The target was a DUF3227 domain-containing protein from a Candidatus Bathyarchaeota archaeon.

Its sequence was: MREIEVLKIMSQNILETLEMYASRDRQLFVKVVRRGLNETLGSAAAETLIYYLGGNEALHDPSIIVDKFRAVLGIGADTIFKHIIREMEKLKIIHFDE

The starting design, a 90-residue minibinder, was: SAEEAILAALKERFLIAKENAGRIMELAYEKLQKKHGGDEEKTKKFFDAEKRVKEAVKKGSENINSDDVLKEVLKTIDDLQKEAFNLVKS

Every structure and every effect on binding described here came from a computational prediction, not from a laboratory measurement.

The first variant carried A17V, on helix 1 of the binder, where the alanine only grazed the target's T40. Predicted affinity rose. The valine reached the target's L41, so the likely gain was a hydrophobic contact that alanine was too short to make. This variant became the working design.

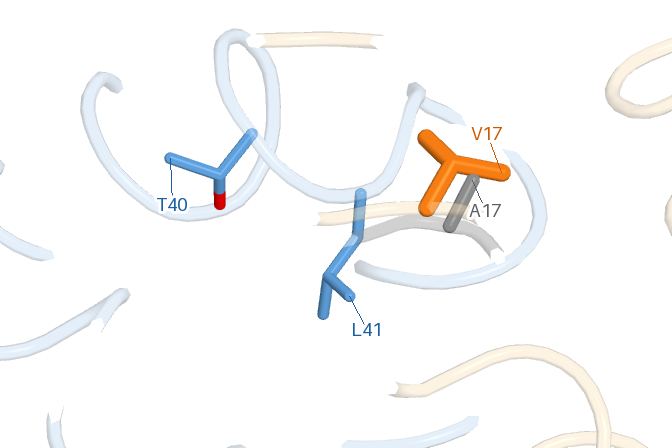
A17V beside target residues T40 and L41, with the old side chain in gray, the new one in orange and the target's residues in blue. Here and below, any dashes link polar atoms that lie close in one sampled model; the discussion ignores those that don't recur across predictions.

Next came E30Q on helix 1 together with F85V on helix 3. The glutamate had hydrogen-bonded to the target's Y52, and the phenylalanine had lain across its E47, T48 and Y51. Predicted affinity fell, and neither substitution was kept. Q30 made no lasting contact, while V85 touched only the target's A44. Losing the broad aromatic surface was a plausible cause, though the lost hydrogen bond may have contributed.

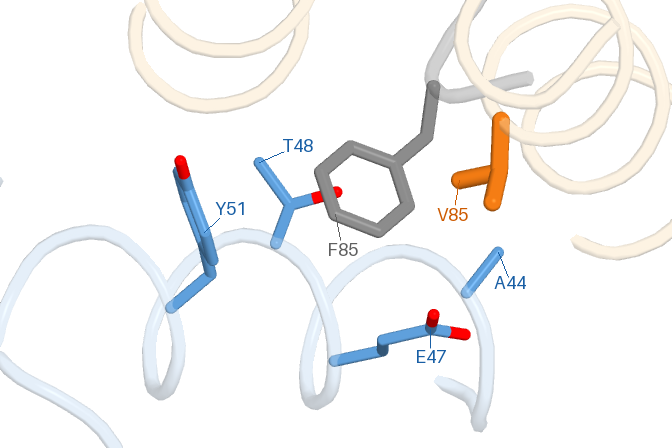
F85V with target residues A44, E47, T48 and Y51.

R13L on helix 1 was paired with D78S on helix 3. The arginine had brushed the target's E39 and T40, while the aspartate had hydrogen-bonded to its S43 side chain and the backbone of S43 and A44. The pair brought a fall in predicted affinity and was dropped. The binder adopted a different pose, with L13 against the target's A45 and L49, and S78 without a stable partner. Either a lost polar anchor or a new hydrophobic patch could have driven that shift.

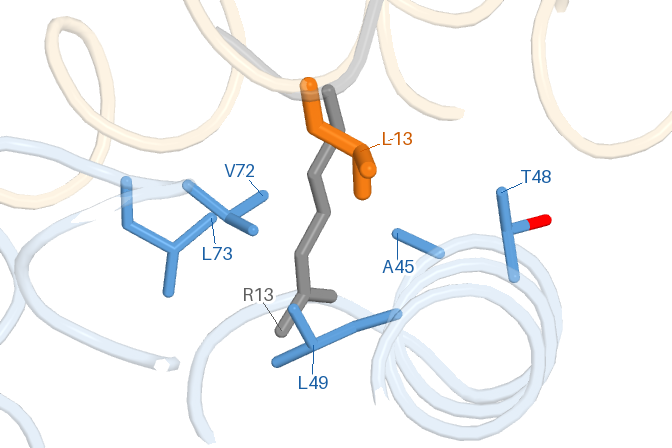
R13L, with the old binder laid onto the new pose, near target residues A45, T48, L49, V72 and L73.

The following variant combined E19L on helix 1 with K82R on helix 3. The glutamate had touched the target's G76 and hydrogen-bonded to its T79, and the lysine had scarcely reached its A44. Predicted affinity rose sharply, and both substitutions entered the working design.

L19 retained the contact with G76. R82 rested against A44, hydrogen-bonded to the target's S43 and formed a salt bridge with its E47. Arginine's flat, charged end group can engage several partners at once, which made it an appealing explanation, but neither substitution was tried alone.

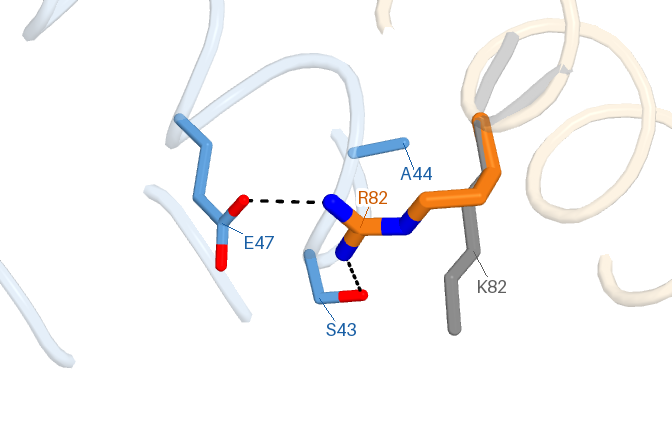
K82R with target residues S43, A44 and E47.

K31E reversed the charge of a helix 1 residue that lay against the target's Y52. Predicted affinity held about level, and the lysine stayed. The glutamate touched both Y51 and Y52 on the target, suggesting that the sign of the charge mattered little beside these rings.

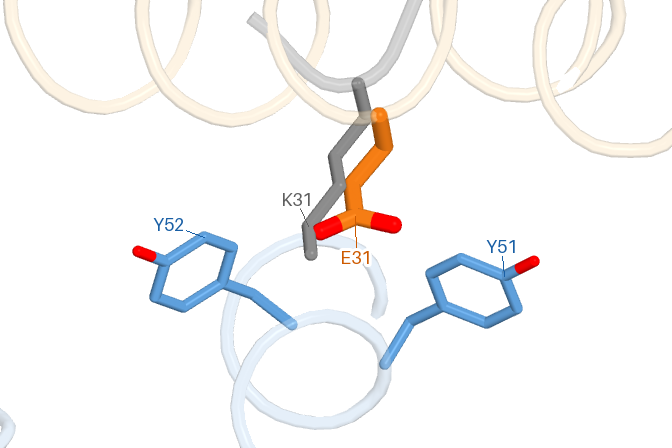
K31E beside the target's Y51 and Y52.

I16L moved the branch point of a helix 1 side chain in contact with the target's T40. There was little change in predicted affinity, so isoleucine was retained. Leucine kept T40 and added the target's T79, while other contacts came and went across the interface. The two similar side chains seemed interchangeable here.

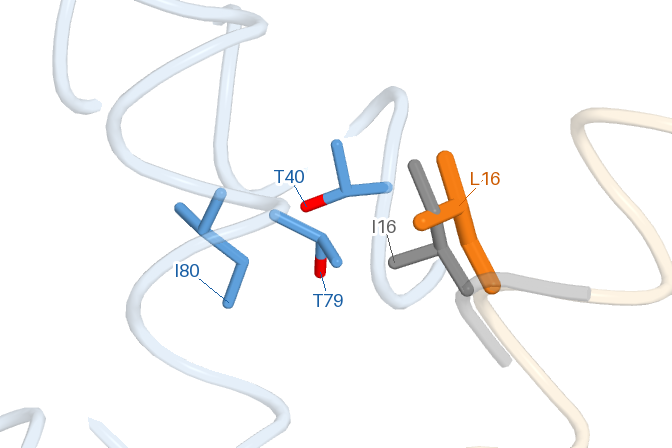
I16L with target residues T40, T79 and I80.

Then helix 3 received both R82V and F85Y. The arginine had engaged the target's S43, A44 and E47, and the phenylalanine its E47, T48 and Y51. Predicted affinity fell steeply, leaving the working design as it was.

V82 kept only A44, giving up the salt bridge and hydrogen bond, and Y85 no longer touched Y51. The binder's D78 also lost its bond to the S43 side chain. The thinning of this polar network probably hurt, although its cost could not be separated from that of the tyrosine's added hydroxyl.

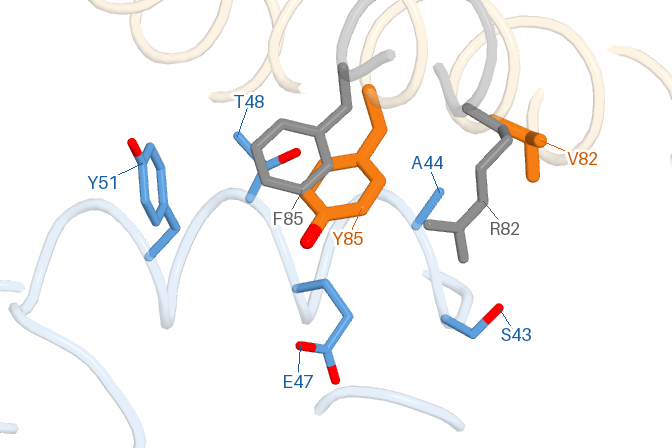
R82V and F85Y with target residues S43, A44, E47, T48 and Y51.

Back on helix 1, K31L replaced the lysine that rested against the target's Y52. Predicted affinity rose, and the leucine was carried forward. It contacted the target's Y51 and Y52, and the binder's R23 gained a hydrogen bond to the target backbone at V72. Those same contacts had appeared with glutamate to no benefit, so the likely difference was chemical: a nonpolar side chain can cover aromatic rings without the cost of pulling a charge out of water.

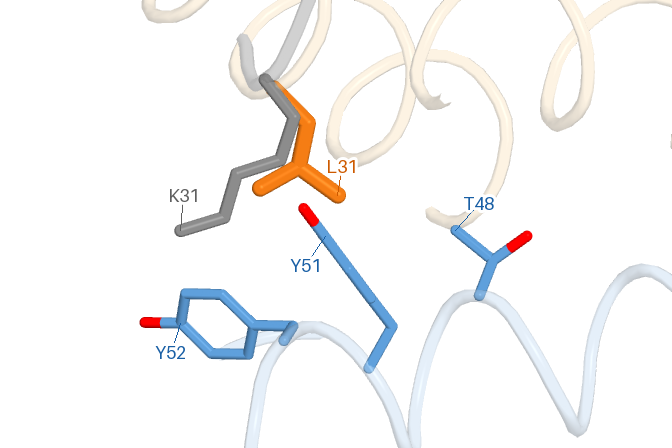
K31L with target residues T48, Y51 and Y52.

N20G removed a helix 1 side chain nestled among the target's L41, L73 and G76. The result was a fall in predicted affinity, and asparagine stayed. Glycine made only glancing contact with L73. The binder also lost the salt bridge from its E12 to the target's R86, along with L19's contact with G76. An unfilled space, perhaps combined with glycine's tendency to loosen helices, could have accounted for this.

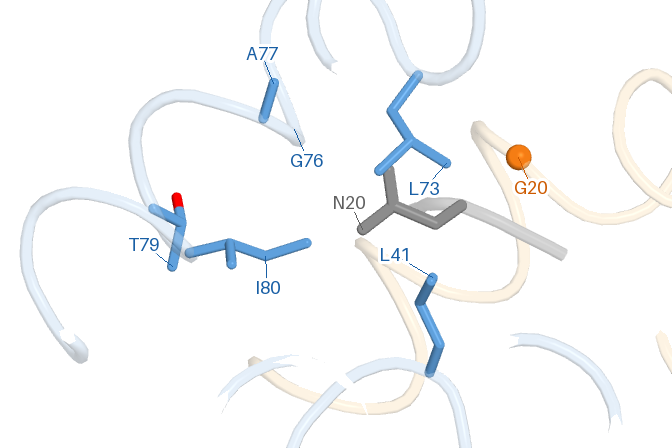
N20G among target residues L41, L73, G76, A77, T79 and I80.

V17I added a carbon to the helix 1 valine that met the target's L41. Predicted affinity was essentially unchanged, and valine remained. Isoleucine touched the same residue and nothing new, so reaching L41 appeared to be enough.

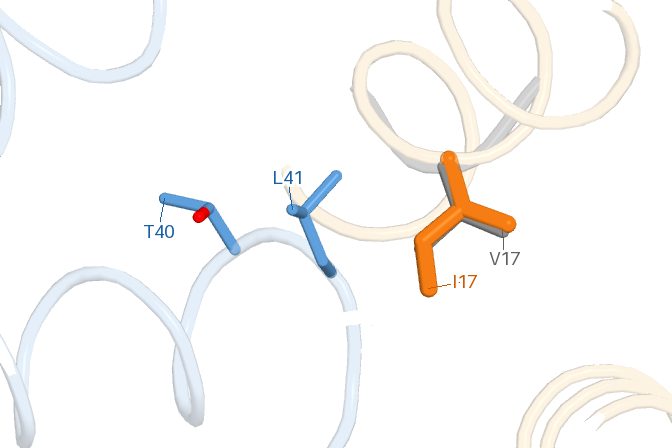
V17I beside the target's T40 and L41.

One position earlier, I16H put a polar ring in place of the isoleucine against the target's T40. Predicted affinity hardly moved, and the substitution was not adopted. Histidine kept T40 and both touched and hydrogen-bonded to the target's T79. The new bond may simply have replaced one that these groups would otherwise make with water.

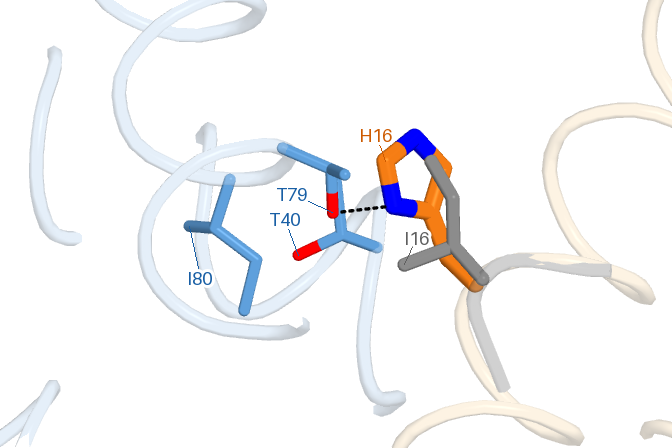
I16H with target residues T40, T79 and I80.

I24H and L27Y came together on neighboring turns of helix 1. The isoleucine had sat against the target's A45 and L73, and the leucine among its T48, L49, Y52 and V72. A large fall in predicted affinity followed, and both were discarded. H24 kept A45 but traded L73 for T48, while Y27 lost L49. Rings bearing polar groups probably fitted poorly into this largely hydrophobic stretch, and a new salt bridge from the binder's K89 to the target's E47 did not compensate.

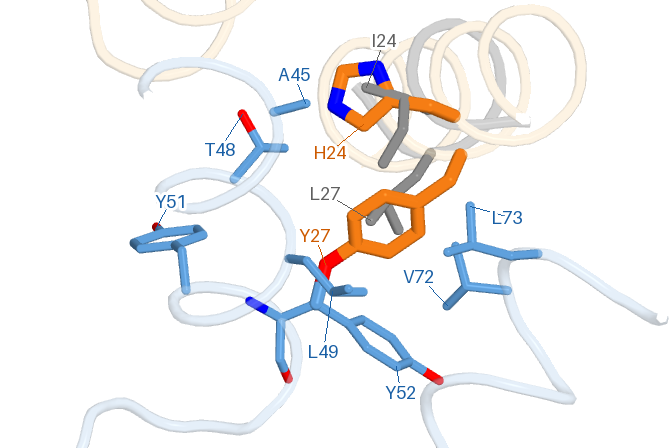
I24H and L27Y with target residues A45, T48, L49, Y51, Y52, V72 and L73.

R13Q changed the helix 1 arginine, which in the working design only skimmed the target's E39 and T40. Predicted affinity stayed about where it was, and arginine was kept. Glutamine settled against E39 and hydrogen-bonded to its backbone, but that contact, probably exposed to water, seemed to add little.

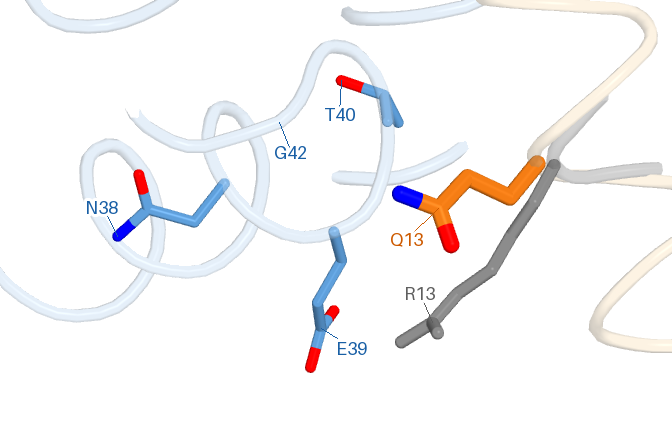
R13Q near target residues N38, E39, T40 and G42.

N20Y placed a large ring on helix 1 where asparagine had met the target's L41, L73 and G76. Predicted affinity fell, so the variant was set aside. Tyrosine preserved those contacts and added hydrogen bonds to the target backbone at G76 and A77. As with glycine, however, the binder's E12 and L19 lost their contacts with the target's R86 and G76. Position 20 seemed to need a medium-sized residue for the rest of the helix to sit well.

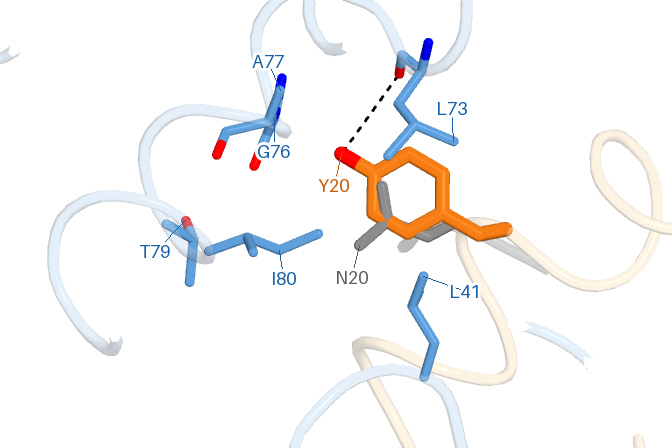
N20Y among target residues L41, L73, G76, A77, T79 and I80.

L27K introduced a charge on helix 1, where leucine had touched the target's T48, L49, Y52 and V72. No appreciable change in predicted affinity resulted, and leucine stayed. Lysine kept only Y52 and V72, while the binder's I24 picked up T48 and its E30 hydrogen-bonded to Y52. The flexible hydrocarbon stem of lysine may have stood in for leucine, with these neighbors making up the difference.

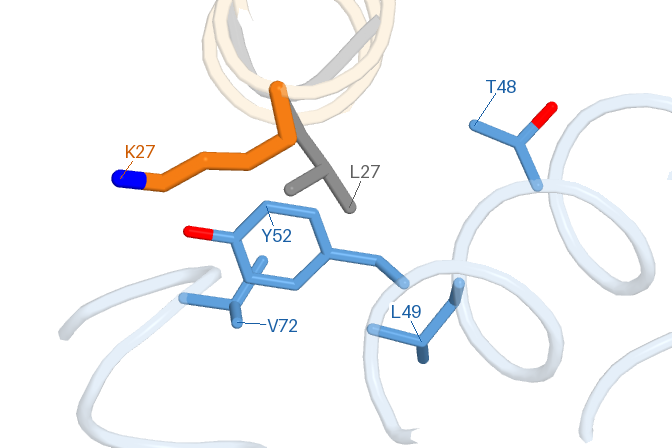
L27K with target residues T48, L49, Y52 and V72.

L27Y was then tried alone, replacing the same leucine amid the target's T48, L49, Y52 and V72. Predicted affinity fell, and the working design was retained. Tyrosine lost L49, but lysine had done so without penalty, making the ring's rigid bulk the likelier problem. The fall was smaller than when I24H accompanied it, suggesting that the histidine had carried a cost of its own.

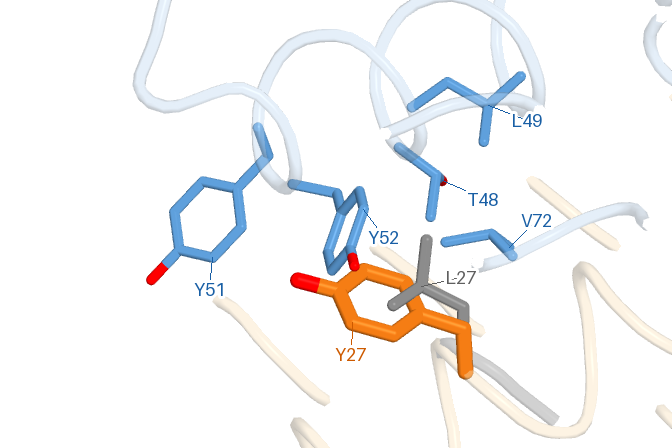
L27Y with target residues T48, L49, Y51, Y52 and V72.

The best design overall carried A17V, E19L, K31L and K82R, and its predicted affinity stood far above that of the start, with a confidently modelled interface.

Its sequence was: SAEEAILAALKERFLIVKLNAGRIMELAYELLQKKHGGDEEKTKKFFDAEKRVKEAVKKGSENINSDDVLKEVLKTIDDLQREAFNLVKS

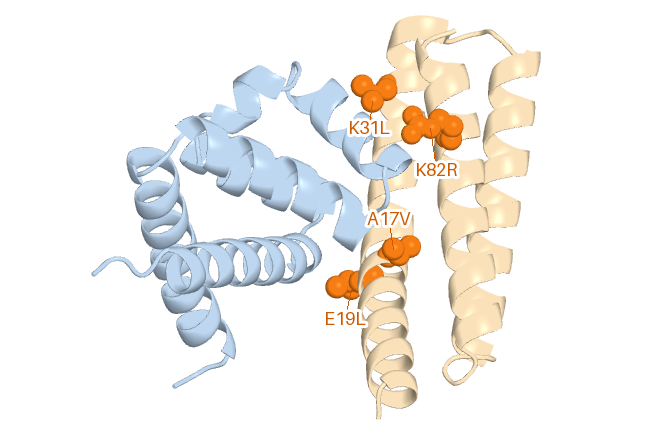
The whole final complex, with the target in pale blue, the binder in pale orange and the side chains that differ from the start as orange spheres.

So what did this target want from a binder? Along helix 1, the predictions favored moderately sized aliphatic side chains: valine or isoleucine at 17 for the target's L41, isoleucine at 24 for its A45 and L73, and leucine at 31 for its Y51 and Y52. Binder position 27 accepted leucine or flexible lysine, and position 20 did best with asparagine. Positions 13 and 16 tolerated the single substitutions tried there.

Along helix 3, the predictions favored a more polar arrangement: aspartate at 78 for the target backbone at S43 and A44, arginine at 82 for its S43 and E47, and phenylalanine at 85 across its E47, T48 and Y51. The evidence for these choices, as for leucine at 19, came only from paired substitutions.

The changes that the predictions disfavored were glycine or tyrosine at 20, tyrosine at 27, probably histidine at 24, and pairs that shortened the contacting side chains of helix 3. An extra hydrogen bond did not by itself raise predicted affinity, and the fit of the whole side chain appeared to matter more.